Replacements in a nanobody modelled against a putative HicB protein

Target, a putative bacterial HicB protein: MIYKGYEAVIEYDEEDQILVGRVINTKDIIVFDGLSVDEIKQSFHQVIDEYLADCQQFNKTPSQMTSNQLT

Starting nanobody: QVQLVETGGGLVQAGGSLRLSCAASGNTSRIKLMGWYRQAPGKQRELVAAITRRGGAIYADSVQGRFTISRDNAKNAVYLQMNSLTPEDTAVYFCNARDTLIILEGVDEDYWGQGTQVTVSS

Predicted starting complex, target first:
Amino acid sequence: MIYKGYEAVIEYDEEDQILVGRVINTKDIIVFDGLSVDEIKQSFHQVIDEYLADCQQFNKTPSQMTSNQLT
Amino acid sequence: QVQLVETGGGLVQAGGSLRLSCAASGNTSRIKLMGWYRQAPGKQRELVAAITRRGGAIYADSVQGRFTISRDNAKNAVYLQMNSLTPEDTAVYFCNARDTLIILEGVDEDYWGQGTQVTVSS
């Protein structure tokens, strides 16, 4: 799943019966969840937009790596 | 304003287990992520585990498979089950709550507990 150059992996958490996403091509930690494919896609887009805004607010350069470099 | 209270720390032998609890009170409606950090003497504070409001969890590599974070939304509480403890897990464990799902390196978080000591003897 890709949005604005950020790549995320989605896993089903059986214990909590929820889809969990994490971004894999950043050094910062970005997590999101959803109860459906449509919801988790929206959560992904929202959390990436929030991440970029937070970086600007805290005067940090957004981290982005190629998908094959570290995972 | 949010207040975090940790309980459950203590002394345990290597190979043992502990369960930490963190209860949040106050204006908790804006909290999106809760978690546990730890700080050993002479080391920087590090993330141990974090959990989203709906149960999405992440873990530090050093604790993956041994620790489990969970939450009770009705109580605004998070728990850290720590199994297979080693002396390297000895630290002060801090509860943290954030208004965001994002952990930026080097940026302070919104709310912290007072910390609870965990000591693992060999």

The site comprised target strands, notably I30 to G34, the loop from K27 to I29, and a helical face bearing V47, E50, Y51, D54 and F58. The binder's CDR3 initially ran along target I29 to V31 and reached the helix, while CDR2 lay near D33. Numbering is sequential along each chain, not by an antibody scheme.

All structures and effects described here were computed rather than measured. Each design was built on and compared with the incumbent, the best design up to that point.

The first design combined A57D in CDR2 with E109Q in CDR3. Binder A57 had grazed target V20, and E109 had no lasting contact. The predicted call was enhanced binding, and both replacements were kept. Q109 packed against target F58, while D57 sat near the like charges of D13 and D16. The new packing may have outweighed that repulsion, though neither replacement was tested alone.

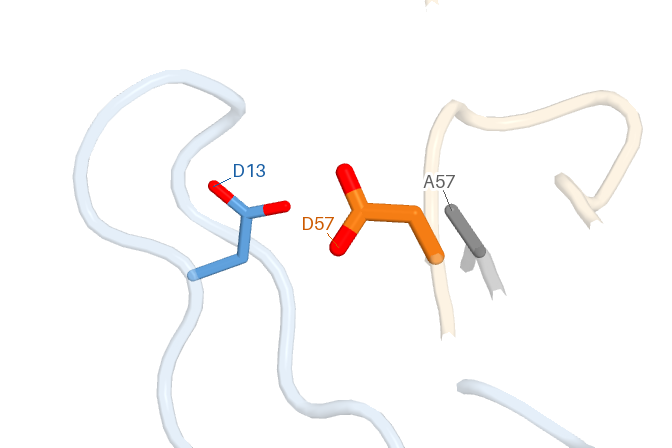
Binder A57D beside target D13, with the old side chain gray, the new one orange and target residues blue. These views use one predicted model apiece and draw its polar contacts as dashes; the text follows the consensus of the predictions, so the two can differ.

I102W enlarged a CDR3 residue nestled among target I30, V47, E50 and Y51. Its predicted effect on binding was a large reduction. No reliable pose emerged, perhaps because the indole ring was too big for the space.

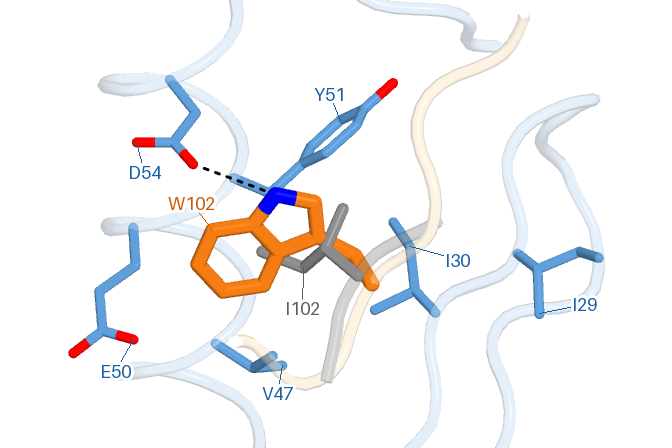
Binder I102W with target I30, V47, E50 and Y51.

L101P changed a CDR3 residue that packed on target F32 and shared a backbone hydrogen bond with V31. The modelled complex seemed more loosely bound. Its pose was uncertain, but proline lacks an amide hydrogen and restricts the backbone, so it probably disturbed the pairing with the target strand.

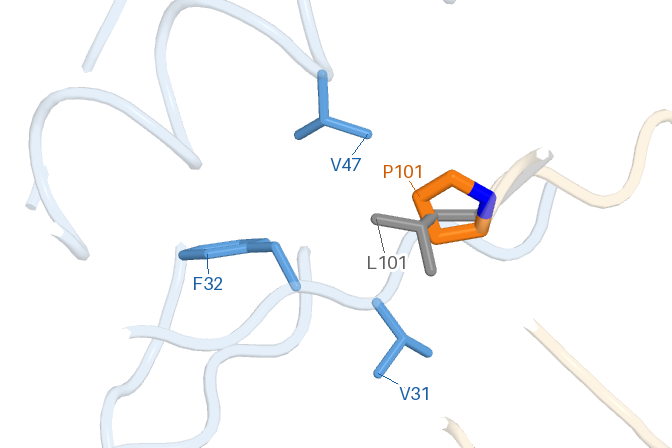
Binder L101P with target V31, F32 and V47.

I103T altered the CDR3 residue that met target I29 through both packing and a backbone hydrogen bond. The variant was predicted to weaken binding greatly. It could not be placed with confidence. Threonine keeps the branched shape but is smaller and polar, which suggests that nonpolar contact with I29 mattered.

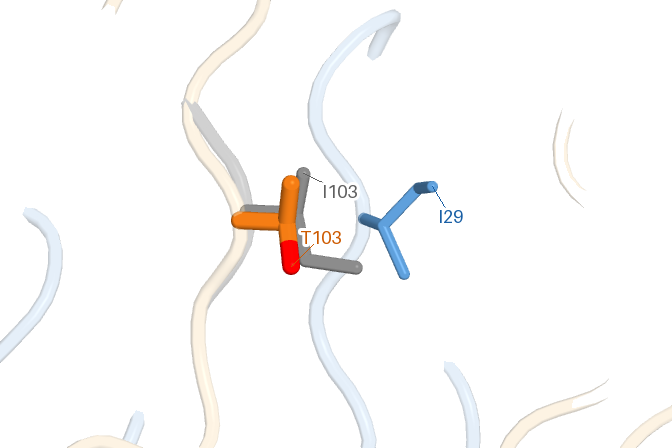
Binder I103T with target I29.

I58V trimmed a CDR2 residue resting on target R22 and V31. It was expected to raise affinity and joined the incumbent. V58 packed on target I29, and neighbouring D57 gained a salt bridge and a backbone hydrogen bond with R22 while moving clear of D16. Binder V107 and Q109 lost their packing on K60 and F58, respectively. The smaller side chain may have made room for D57 to pair with R22.

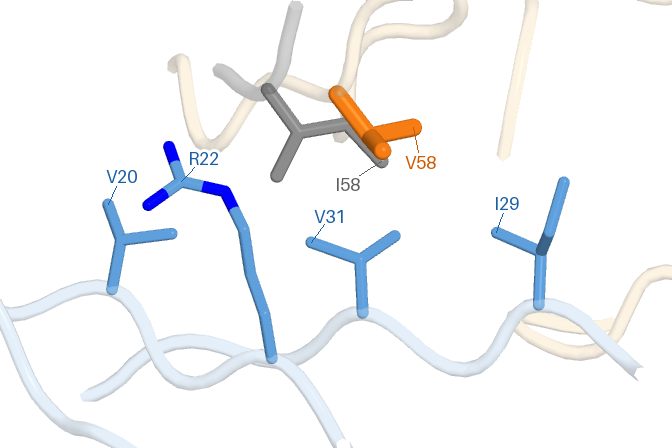
Binder I58V with target V20, R22, I29 and V31.

L101M and I103M came together, at binder positions that paired with the target backbone and packed on F32 and V47, and on I29, respectively. The predicted call was much weaker binding. No dependable pose was found. Flexible methionines may have held the strand less firmly, but their separate effects were unknown.

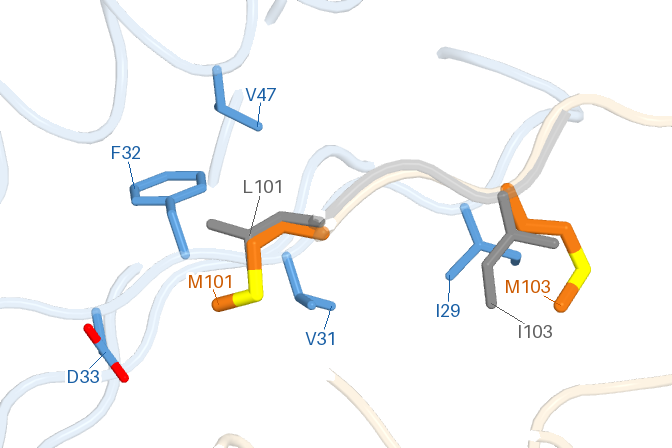
Binder L101M and I103M with target I29, V31, F32 and V47.

The next design paired R54D with I102E. In CDR2, R54 had packed on target I18 and D33 and formed salt bridges with D33 and E39, while I102 lay between I30 and the helix. The computed effect was a large loss of binding. The pose was unresolved. Either replacement could have been responsible, since one put an acid near D33 and E39 and the other put one in a largely nonpolar pocket beside E50.

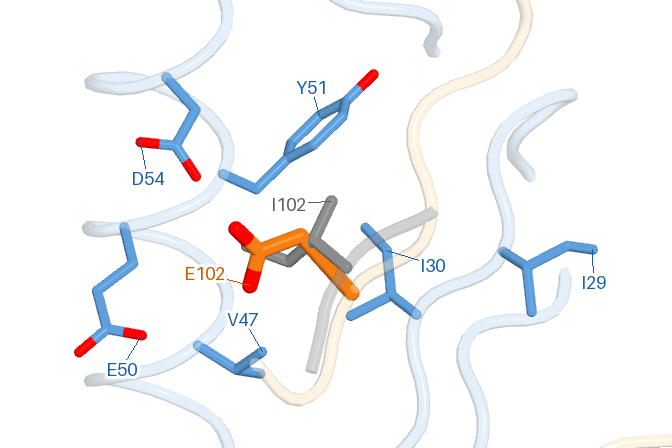
Binder I102E with target I30, V47, E50 and Y51.

R54Y changed only the binder arginine that bridged to target D33 and E39. The predicted complex seemed looser than the incumbent's. Tyrosine still packed on I18 and D33 but made no salt bridges, pointing to the value of the positive charge.

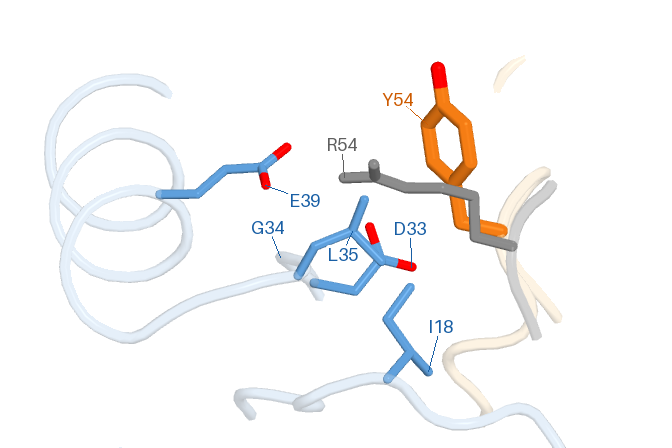
Binder R54Y with target I18, D33 and E39.

R54W put a larger ring in place of the same salt-bridging arginine. The variant was predicted to reduce binding. Tryptophan also kept the packing on target I18 and D33, so extra aromatic surface apparently could not make up for the charge.

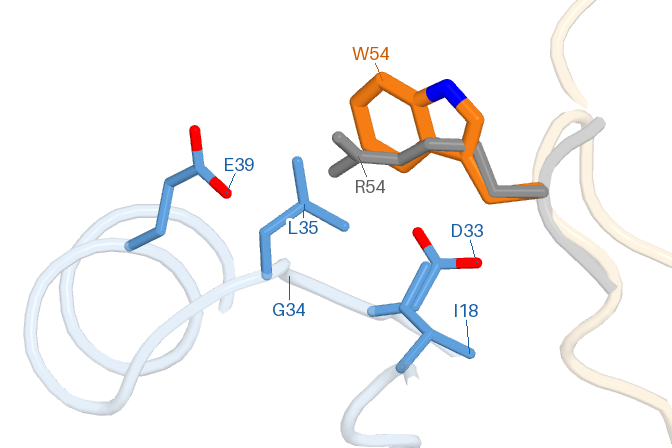
Binder R54W with target I18, D33 and E39.

L101I was combined with L104K. Binder L101 had lain along target V31, F32 and V47, and L104 had touched D28, Y51, D54, F58 and K60. The pair was expected to lower affinity sharply. No trustworthy pose resulted. Branching near the backbone at 101, or a partly buried charge near target K60, could have been the cause.

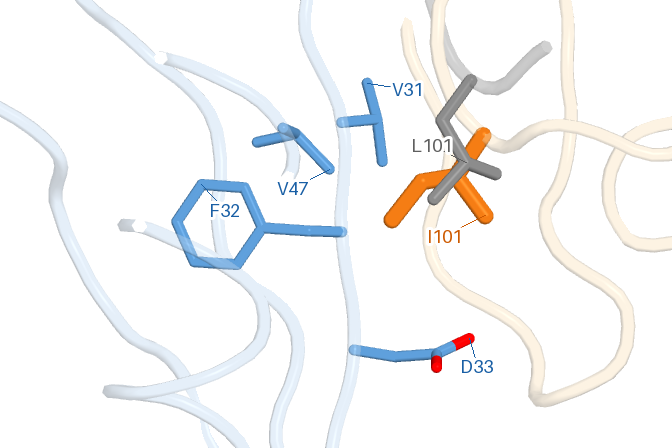
Binder L101I with target V31, F32 and V47.

E105Y and Q109I were made together in CDR3. Binder E105 had made backbone hydrogen bonds to target D28 and K60, despite sharing the charge of D28, and Q109 had only brushed F58. The predicted call was a steep drop in binding. With no settled pose, the contacts could not explain it.

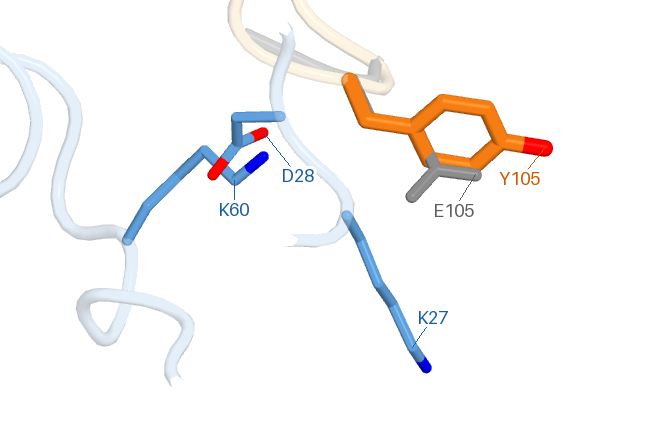
Binder E105Y with target K27, D28 and K60.

D57A restored the original alanine and was accompanied by R98S in CDR3. Binder D57 had bonded to target R22 while lying near D13, and R98 had no persistent target contact. The predicted effect was a large reduction in binding. A57 merely skimmed D13 and V20, S98 made no steady contact, and L104 left F58, although Q109 regained it and V58 shifted from I29 to V31. Losing the bonds to R22 was a plausible cause, but R98 might also have supported the loop's shape.

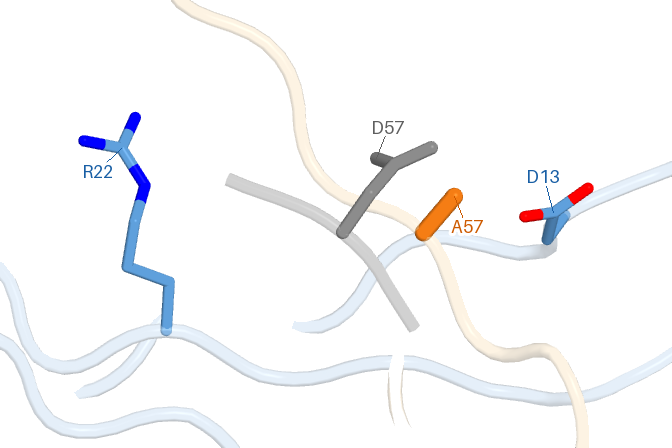
Binder D57A with target D13 and R22.

L104I reshaped the binder side chain lying against target D28, Y51, D54, F58 and K60. The modelled complex seemed more tightly bound, and this design became the incumbent. I104 traded F58 for C55, V107 and Q109 packed again on K60 and F58, and E105 lost its hydrogen bond to K60. The different branching may have let the loop settle better against the helix.

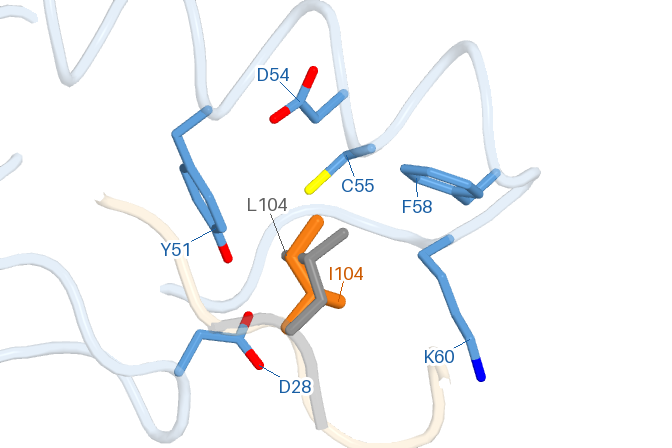
Binder L104I with target D28, Y51, D54, C55, F58 and K60.

L101F enlarged the binder leucine that packed on target F32 and hydrogen-bonded to V31. The variant was predicted to weaken binding. F101 kept the backbone bond and packed on V31, F32 and V47, and R54 additionally reached L35. These added contacts did not account for the decline.

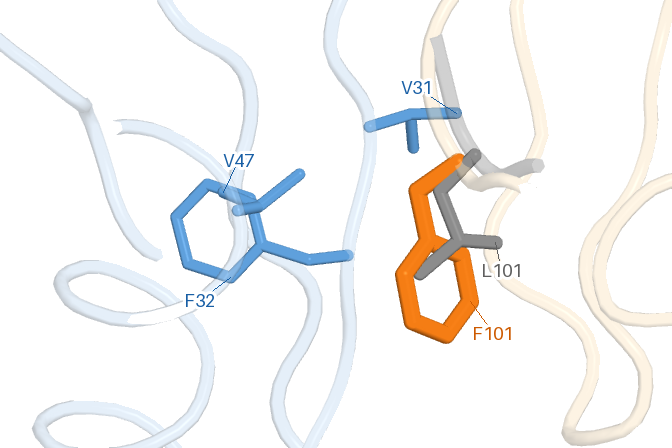
Binder L101F with target V31, F32 and V47.

V107I and D110G both changed CDR3, where V107 had packed on target F58 and K60 and D110 had no stable contact. They were expected to raise affinity, and both were carried forward. I107 kept the same partners, G110 stayed out of steady contact, E105 recovered its bond to K60, and I104 lost C55. Fuller packing at 107, or less charge and more freedom at 110, may have helped.

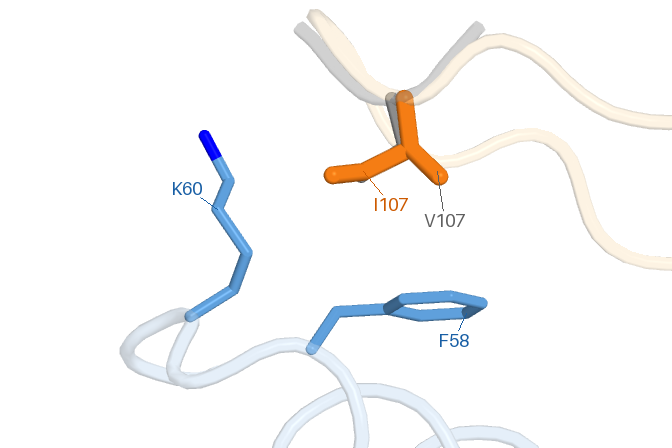
Binder V107I with target F58 and K60.

G56I in CDR2 was paired with I102N. Binder G56 had lightly touched target V20 and V31, and I102 had filled the space among I30, V47, E50 and Y51. The predicted call was far weaker binding. I56 packed on V20, V31 and D33, while N102 kept only Y51 and added a hydrogen bond to D54. Binder K32 gained a salt bridge with E50 and L101 reached V47, but T52 lost V31 and D33, and framework L47 lost I29. A poorly filled pocket, crowding of CDR2, or both were likely causes.

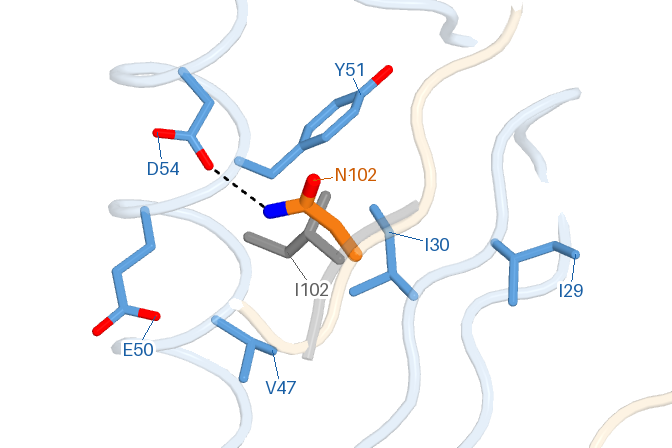
Binder I102N with target I30, V47, E50, Y51 and D54.

L101I was tried again, this time with I107R. Binder L101 had packed on target F32, and I107 on F58 and K60. The computed effect was a severe reduction in binding. No convincing pose was obtained. Arginine could have been repelled by K60, but L101I was common to this and an earlier pair with a similar outcome, so it remained a suspect too.

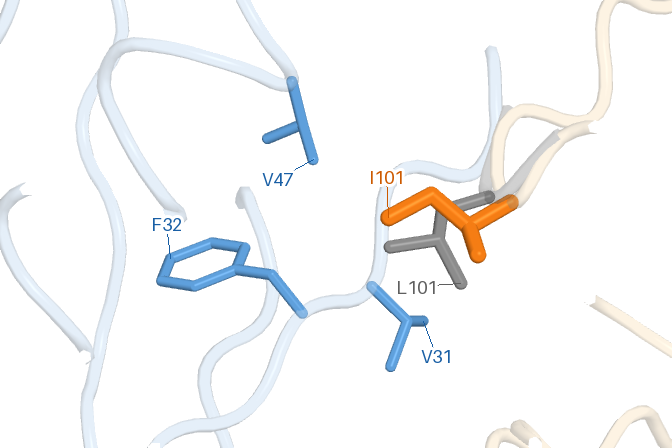
Binder L101I with target V31, F32 and V47.

The best design overall carried A57D, I58V, L104I, V107I, E109Q and D110G. It was predicted to bind far better than the start, with a confidently modelled interface.

Final nanobody: QVQLVETGGGLVQAGGSLRLSCAASGNTSRIKLMGWYRQAPGKQRELVAAITRRGGDVYADSVQGRFTISRDNAKNAVYLQMNSLTPEDTAVYFCNARDTLIIIEGIDQGYWGQGTQVTVSS

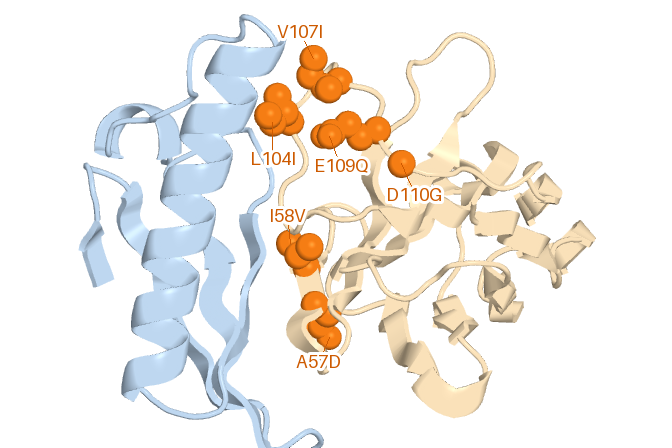
The whole final complex, with the target pale blue, the binder pale orange and side chains that differ from the start as orange spheres.

Overall, the predictions favored a closely fitted aliphatic stretch in binder CDR3: leucine at 101 on target F32, isoleucine at 102 between I30 and the helix, isoleucine at 103 paired with I29, and isoleucine at 104 against Y51 and D54. In CDR2 they favored arginine at 54 for target D33 and E39, and a small valine at 58 beside an aspartate at 57 that could reach R22. The best design also held I107 and Q109 against target F58, kept E105 bonded to D28 and K60, and had glycine at 110, though these were only changed in pairs.

The predictions argued against proline or phenylalanine at binder 101, tryptophan at 102, threonine at 103 and aromatic rings at 54. Polar or charged residues at 102, positive charges at 104 or 107, and isoleucine or methionine at 101 were also disfavored, on the weaker evidence of paired replacements. Matching shape and charge appeared to matter more than adding contacts.